# Substitutions in a minibinder against a predicted methyltransferase

The target is a predicted methyltransferase.

Target sequence: MAKNFFSKVYDLVARIPRGKVTTYGQIAFMLGEPRSARIVGWAMRKAPSHLPCHRVVKKSGELSPDYVFGSSDIQRALLKSEGIIFKKDGHIDMKKYLWDGR

Starting binder sequence: SKMAERKLERMAKKLVKILRKIRKETKNDEALVNKKYKAAKKPLKEFLDTAKKDGLTKSKVYKKKIEEIAGDVGKVEAQ

Here is the predicted structure of the unmutated complex.
Amino acid sequence: MAKNFFSKVYDLVARIPRGKVTTYGQIAFMLGEPRSARIVGWAMRKAPSHLPCHRVVKKSGELSPDYVFGSSDIQRALLKSEGIIFKKDGHIDMKKYLWDGR
Amino acid sequence: SKMAERKLERMAKKLVKILRKIRKETKNDEALVNKKYKAAKKPLKEFLDTAKKDGLTKSKVYKKKIEEIAGDVGKVEAQ
């Protein structure tokens, strides 16, 4: 019995450590579907509320659209509380905070 | 305005109470967290929408309340 793609996305999101982030494209790549970042985005819109979805950001380090968390202000506050320091432009330094899957 | 700020503070207080109740009711029960957390979604949306409508998203009141709300959201998720 194989898990559907959404379930695989949620399992991966649950593993993102506090103080780290990943991207929609990175999730797609790690699940063997590198061209499916848009589908990962749809999965995130339906994600269970307890998952650390605030740790998923855009490739540039830009925060997610408001509809994922109700506000990018909430996402920013959560990531700051985990020790992430934002650049002047409001983006995350992805070189520093990107989770490598391990 | 001071009136708009007081309204936003009341909405935030209500939301924080809901989040803290969820945290207490769901201790160590991941499936129950998801079920109960839905009760916070509408109040959170109303708080955010009201702040935007009233032009308060740059105010000290809004920024302080966002941090309080995020703190309680994080505590629910950490269970």

None of these binders has been made or assayed, so every structure and outcome here is a computed prediction.

## Tyr62His

With the starting binder as the template, what happens when its Tyr62 becomes histidine?

Result: The variant ranks far worse. In the template, Tyr62 on helix 3 lies against target Asp73 and hydrogen bonds to it. With histidine, the model cannot place the binder reliably, perhaps because the shorter side chain cannot reproduce that contact.

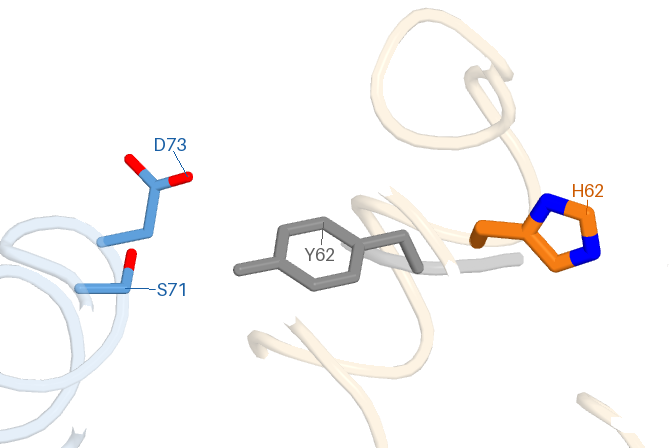
Tyr62His beside target Ser71 and Asp73, with the old side chain in gray, the new one in orange and target residues in blue. The close-ups each come from a single predicted structure, whose polar contacts are dashed; the text goes by what most predictions agree on, which may be fewer bonds.

## Leu44Asp, Ile66Thr and Glu77Tyr

How does the binder fare with Leu44Asp on helix 2, plus Ile66Thr and Glu77Tyr on helix 3?

Result: Predicted binding is reduced. In the template, Leu44 grazes target Phe69 and Ile74, Ile66 rests on target Asp73 and Ile74, and Glu77 contacts target His50 while hydrogen bonding to target His54. The variant's placement is uncertain. Added polarity near target Ile74 may be costly, but the three effects cannot be separated.

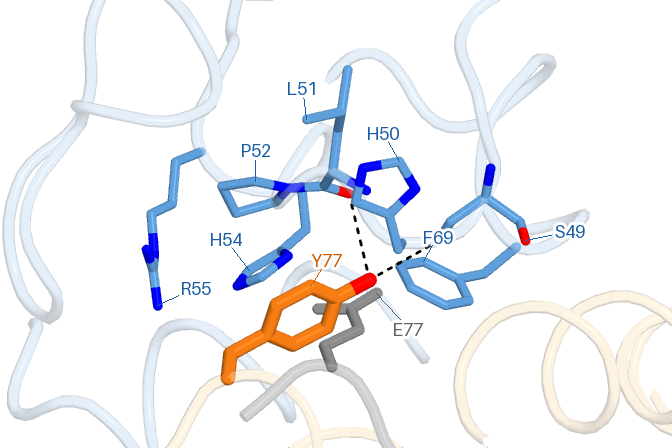
Glu77Tyr among target residues including His50, His54 and Phe69.

## Tyr62Arg

What does arginine do in place of the binder's Tyr62?

Result: The variant is predicted to bind much more weakly, and no dependable complex emerges. Arginine could in principle pair with target Asp73, so the outcome suggests that the shape of tyrosine's ring and hydroxyl matters more than an opposite charge.

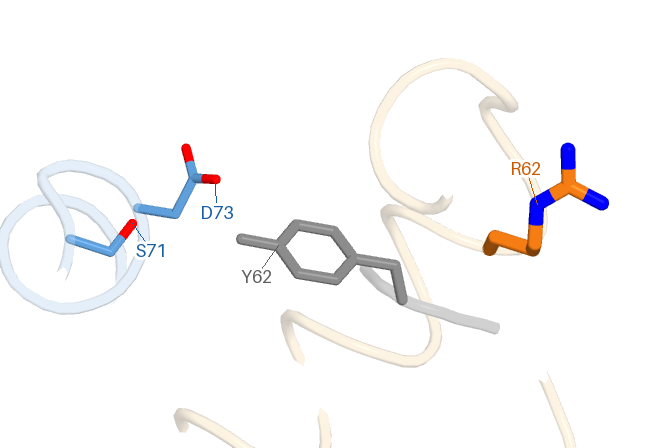
Tyr62Arg overlaid on the template's pose, with target Ser71 and Asp73.

## Leu44Pro

What follows when proline replaces the binder's Leu44?

Result: This variant ranks far lower. Leucine only brushes target Phe69 and Ile74, yet with proline the binder has no well-defined position. Proline lacks the backbone NH that a helix uses for hydrogen bonding, so it probably disturbs helix 2.

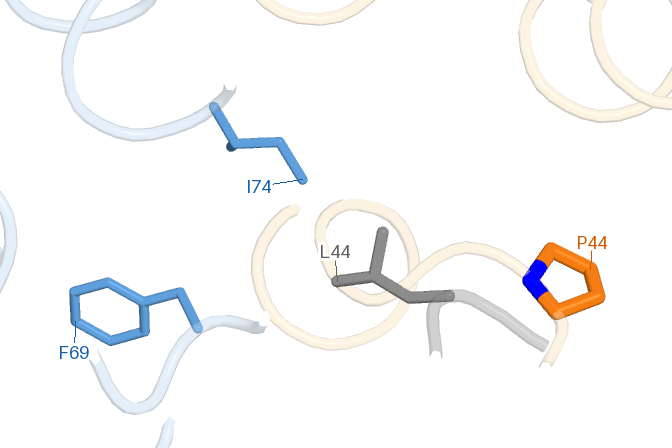
Leu44Pro near target Phe69 and Ile74.

## Ala70Phe

How does the binder respond to Ala70Phe on helix 3?

Result: By the model, it is far less likely to bind. The methyl group of Ala70 sits against target Ala77 and Leu78, whereas the variant cannot be positioned with confidence. There may be too little room here for an aromatic ring.

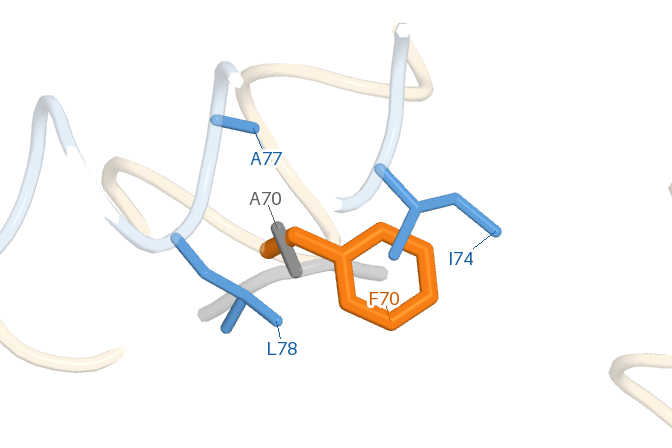
Ala70Phe with target Ile74, Ala77 and Leu78.

## Asn34Tyr, Tyr37Thr and Val73Tyr

What comes of combining Asn34Tyr and Tyr37Thr on helix 2 with Val73Tyr on helix 3?

Result: The combination ranks worse. The template's Asn34 touches target Pro48 and hydrogen bonds to the backbone of target Ser49, its Tyr37 leans on that serine, and its Val73 meets target Leu78. The variant's bound arrangement is unresolved. Resizing three contacting side chains may spoil the fit, though none can be singled out.

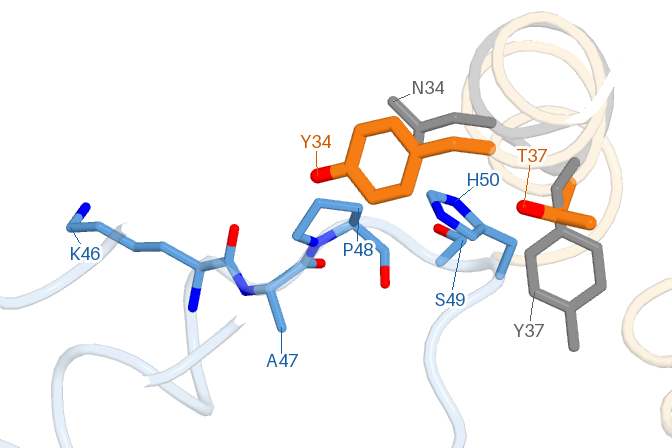
Asn34Tyr and Tyr37Thr overlaid on the template's pose, near target Pro48, Ser49 and His50.

## Glu30Tyr

What is the effect of Glu30Tyr on the binder's helix 2?

Result: Predicted binding is essentially unchanged, and the template is kept. Tyrosine still lies against target His50 but loses glutamate's hydrogen bond to it, suggesting that this bond is dispensable. Elsewhere, binder Asn34 gains a hydrogen bond to target Ser49, while binder Ile69 loses contact with target Ile74.

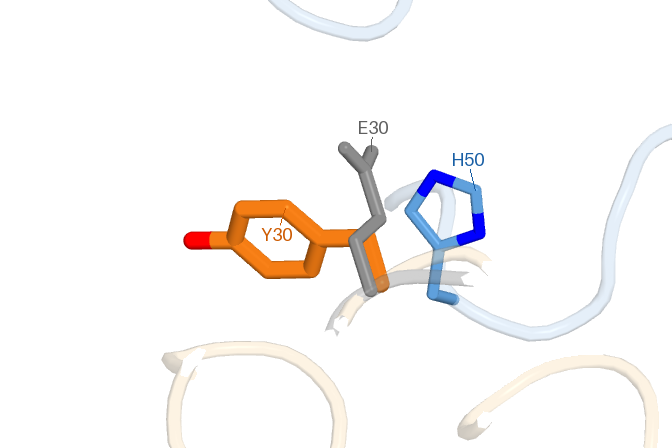
Glu30Tyr next to target His50.

## Lys52Asn, Tyr62His and Ile66Asn

Where does a binder carrying Lys52Asn, Tyr62His and Ile66Asn rank?

Result: It ranks far below the template, with no reliable placement. Binder Lys52, on helix 2, has no lasting target contact, but Tyr62 and Ile66 together cover target Asp73 and Ile74. Tyr62His is already very damaging alone and could account for the drop.

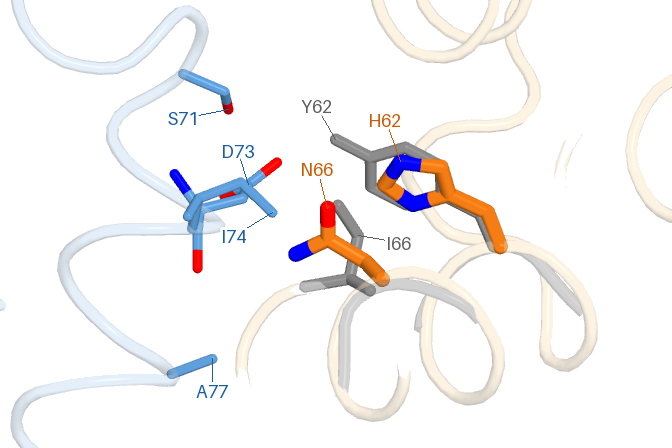
Ile66Asn and Tyr62His overlaid on the template's pose, with target Ser71, Asp73, Ile74 and Ala77.

## Tyr62Gln

How does glutamine compare with tyrosine at binder position 62?

Result: Predicted binding is greatly reduced, and the complex is poorly defined. Glutamine can donate a hydrogen bond, but it is shorter and has no ring. Together with histidine and arginine, it suggests that target Asp73 is best served by tyrosine's particular reach and flat surface.

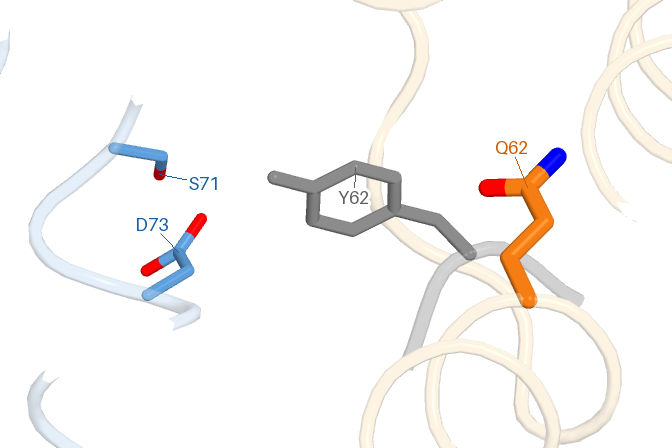
Tyr62Gln overlaid on the template's pose, beside target Ser71 and Asp73.

## Glu30His, Ile66Lys and Ile69Val

What happens when the binder takes Glu30His, Ile66Lys and Ile69Val together?

Result: Much weaker binding is predicted. In the template, Glu30 bonds to target His50, and both helix 3 isoleucines touch target Ile74. The variant's contacts cannot be assigned reliably. Adding a charge and trimming a side chain beside that nonpolar residue may be responsible, though no substitution is isolated.

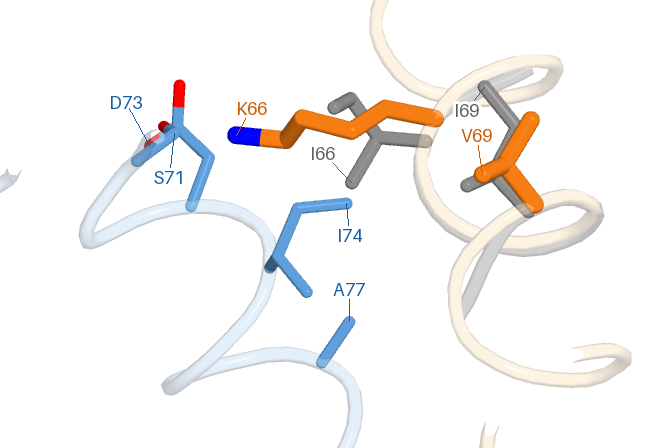
Ile66Lys and Ile69Val overlaid on the template's pose, with target Ser71, Asp73, Ile74 and Ala77.

## Ile66Met

What does methionine do in place of the binder's Ile66?

Result: The variant ranks lower, and its position on the target is uncertain. Both side chains are hydrophobic, so isoleucine's compact, branched shape probably fits target Asp73 and Ile74 better than methionine's flexible chain.

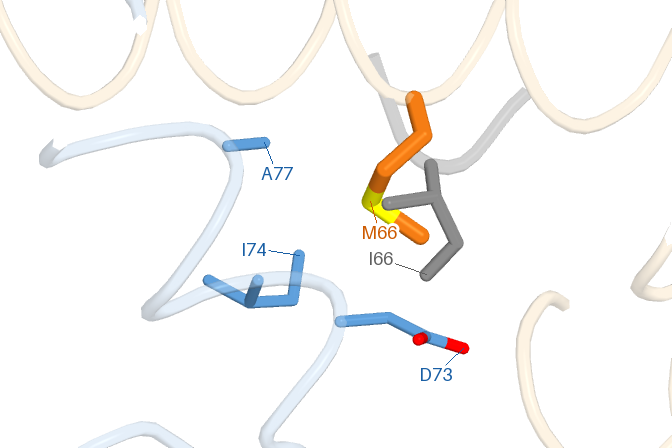
Ile66Met with target Asp73, Ile74 and Ala77.

## Asn34Gln, Leu48Glu and Tyr62Ile

How do Asn34Gln, Leu48Glu and Tyr62Ile affect the binder?

Result: The model rates it far less likely to bind. The template's Leu48, on helix 2, covers target Gly70 and Ser71, while its Asn34 and Tyr62 hydrogen bond to target Ser49 and Asp73, respectively. No trustworthy arrangement replaces these contacts. Losing Tyr62 is a plausible cause, although the other substitutions may contribute.

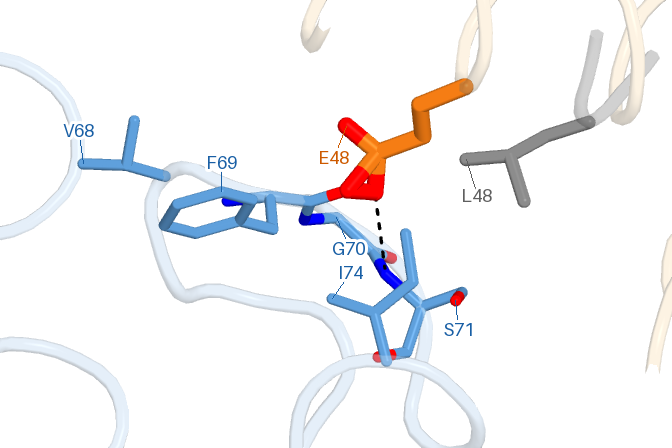
Leu48Glu near target Phe69, Gly70, Ser71 and Ile74.

## Glu77Leu

What follows when leucine replaces Glu77 on the binder's helix 3?

Result: The variant ranks far better and becomes the template. Glutamate lies against target His50 and hydrogen bonds to target His54, whereas leucine only skims those two and target Ser49. Binder Ile69 also loses its contact with target Ile74. The contacts do not explain the gain; one possibility is that leucine avoids the cost of drawing a charged group out of water.

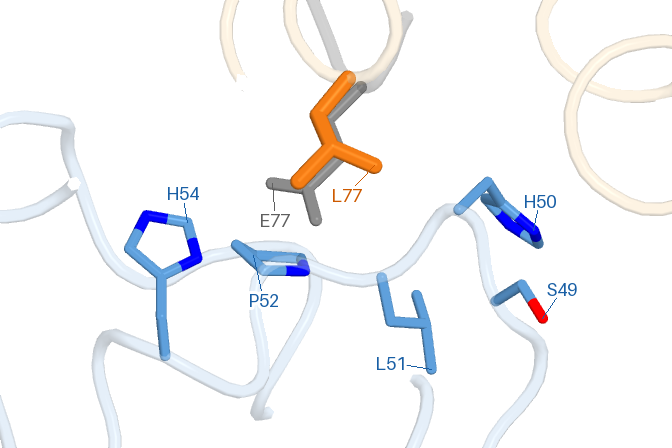
Glu77Leu among target residues including Ser49, His50 and His54.

## Gly71Ser

With Leu77 in the template, what is the effect of Gly71Ser on helix 3?

Result: The ranking is about the same, and serine is not carried forward. Neither residue makes a persistent contact with the target, which probably explains why the exchange matters so little.

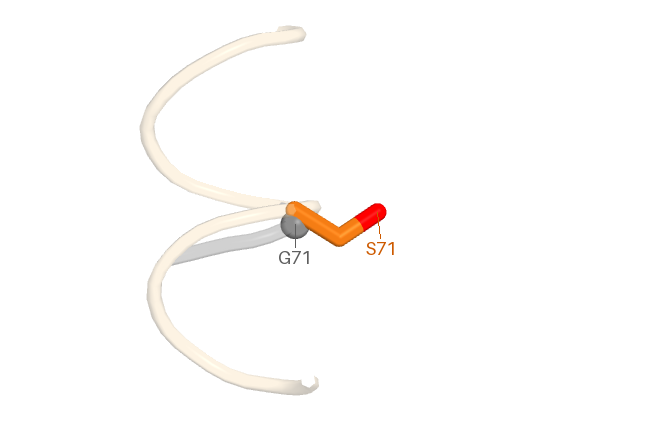
Gly71Ser, with no target residue close enough to be drawn.

## Glu30Gln, Tyr37His and Ile66Phe

How does the binder fare with Glu30Gln, Tyr37His and Ile66Phe?

Result: Predicted binding falls sharply. In this template, Glu30 meets target His50, Tyr37 meets target Ser49 and Phe69, and Ile66 meets target Asp73 and Ile74. The model finds no convincing placement for the variant. Phenylalanine may be too bulky for position 66, but its effect is mixed with the other two.

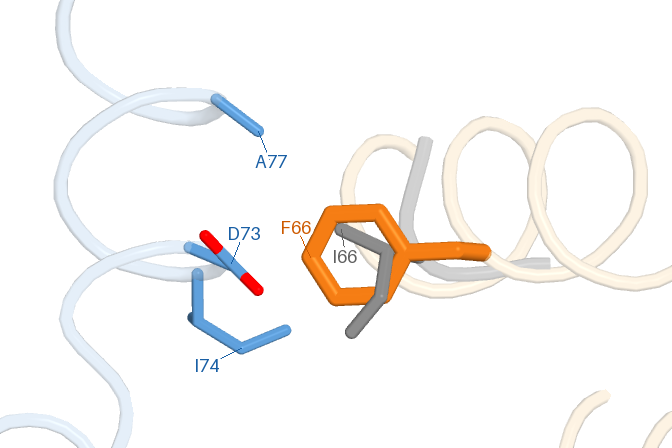
Ile66Phe with target Asp73, Ile74 and Ala77.

## Ala70Tyr

What happens when the binder's Ala70 becomes tyrosine?

Result: This variant ranks far worse. Alanine sits against target Ala77, while tyrosine contacts target Ile74 and Leu78, and the binder shifts. Binder Glu67 gains a salt bridge with target Lys80, but binder Val33 leaves target His50, and binder Asn34 loses both target Pro48 and its bond to the backbone of target Ser49. The large ring seems to lever helix 2 away from that loop.

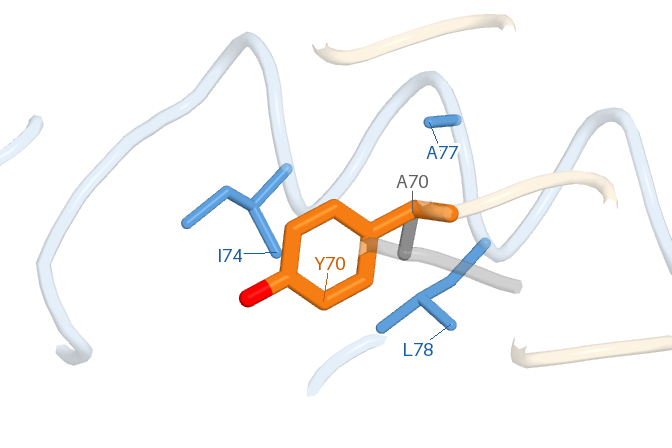
Ala70Tyr beside target Ile74, Ala77 and Leu78.

## Tyr37Leu

How does leucine compare with tyrosine at binder position 37?

Result: Predicted binding is improved, and Leu37 joins Leu77 in the template. Leucine keeps the contact with target Ser49 and gives up the one with target Phe69, which binder Lys41 now touches. The smaller side chain may let this stretch of helix 2 settle more comfortably on the target.

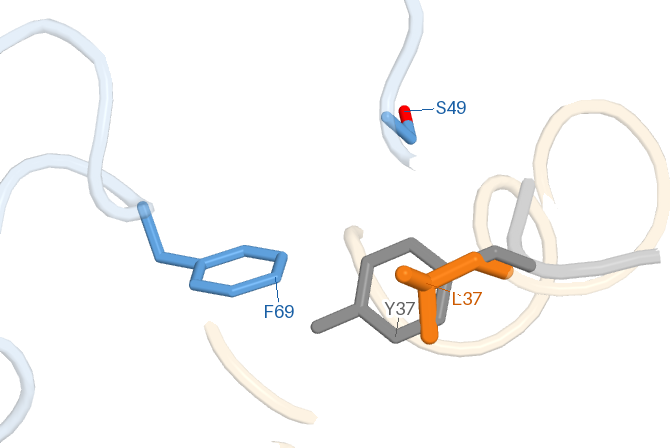
Tyr37Leu with target Ser49 and Phe69.

## Glu30Ala, Lys65Leu and Val73Leu

What comes of combining Glu30Ala, Lys65Leu and Val73Leu in the binder?

Result: The variant is predicted to bind more tightly, and all three substitutions enter the template. Binder Leu73 keeps valine's contact with target Leu78 and also reaches target Phe69. Binder Ala30 still touches target His50, now joined by binder Asn34, while position 65 on helix 3 has no stable target contact before or after. Leucine's longer nonpolar reach at position 73 is a plausible explanation, but no variant tests it alone.

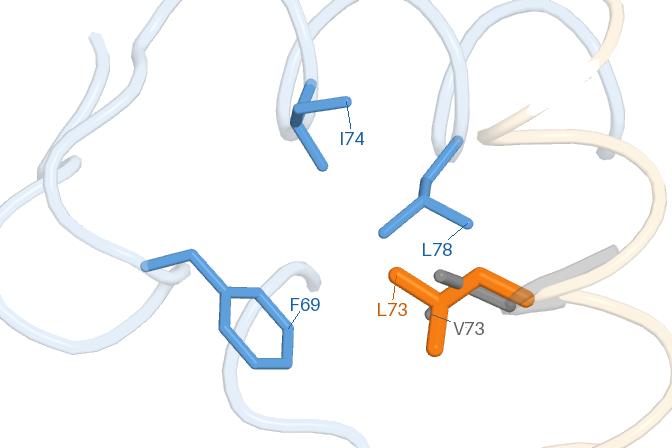
Val73Leu near target Phe69, Ile74 and Leu78.

## Asn34Glu, Thr50Ala and Gly74Gln

Where does the binder rank with Asn34Glu and Thr50Ala on helix 2, plus Gly74Gln on helix 3?

Result: It ranks lower, so the template stands. Binder Glu34 keeps asparagine's contact with target Pro48 and its bond to the backbone of target Ser49. It trades packing against target His50 for Ser49, and adds hydrogen bonds to that serine and the histidine's backbone. Where binder Gly74 only grazes target Leu78, glutamine contacts target Arg18, Leu78 and Glu82, hydrogen bonding to the last. Binder position 50 has no steady contact either way. The added contacts do not explain the decline, though burying polar groups may cost more than their bonds return.

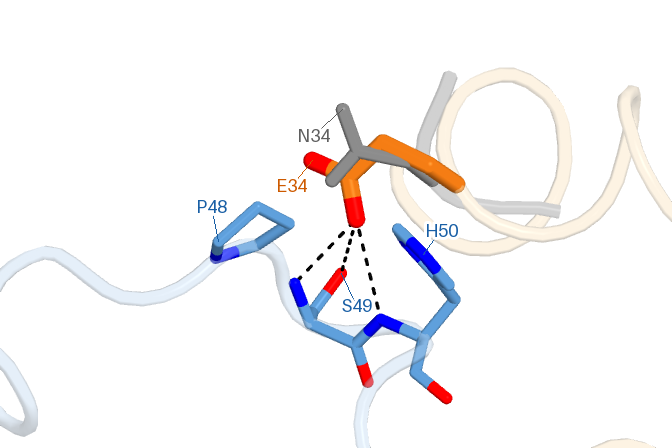
Asn34Glu beside target Pro48, Ser49 and His50.

## The final design

The best design overall carries Glu30Ala, Tyr37Leu, Lys65Leu, Val73Leu and Glu77Leu. It ranks far better than the starting binder, and its interface is predicted with confidence.

Final binder sequence: SKMAERKLERMAKKLVKILRKIRKETKNDAALVNKKLKAAKKPLKEFLDTAKKDGLTKSKVYKKLIEEIAGDLGKVLAQ

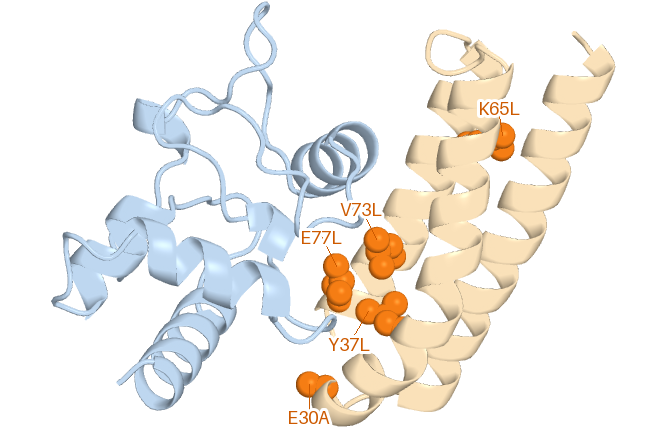
The whole final complex, with the target in pale blue, the binder in pale orange and side chains that differ from the start as orange spheres.

## What does this target want from a binder?

On binder helix 3, the predictions favor Tyr62, which both lies against target Asp73 and hydrogen bonds to it, a branched Ile66 against target Asp73 and Ile74, and a small Ala70 against target Ala77 and Leu78. They strongly prefer leucine to glutamate at binder position 77, beside target His50. Binder Leu73 spans target Phe69 and Leu78, although its support comes only from a combined variant.

On binder helix 2, they favor leucine over tyrosine at position 37, against target Ser49. The best design keeps Asn34 bonded to that serine's backbone, with its Ala30 and Val33 against target His50; position 30 appears tolerant of different sizes. Its Lys41 hydrogen bonds to target Ser49 and touches target Phe69, its Leu44 covers target Phe69 and Ile74, and its Leu48 rests on target Ser71.

The predictions argue against replacing the binder's Tyr62, putting an aromatic ring at position 70, or placing proline at position 44. Every variant that changes its Ile66 also ranks lower, even with methionine alone. Extra hydrogen bonds or a new salt bridge do not ensure a higher rank: the model favors a few well-placed polar contacts among nonpolar side chains of the size each site can hold.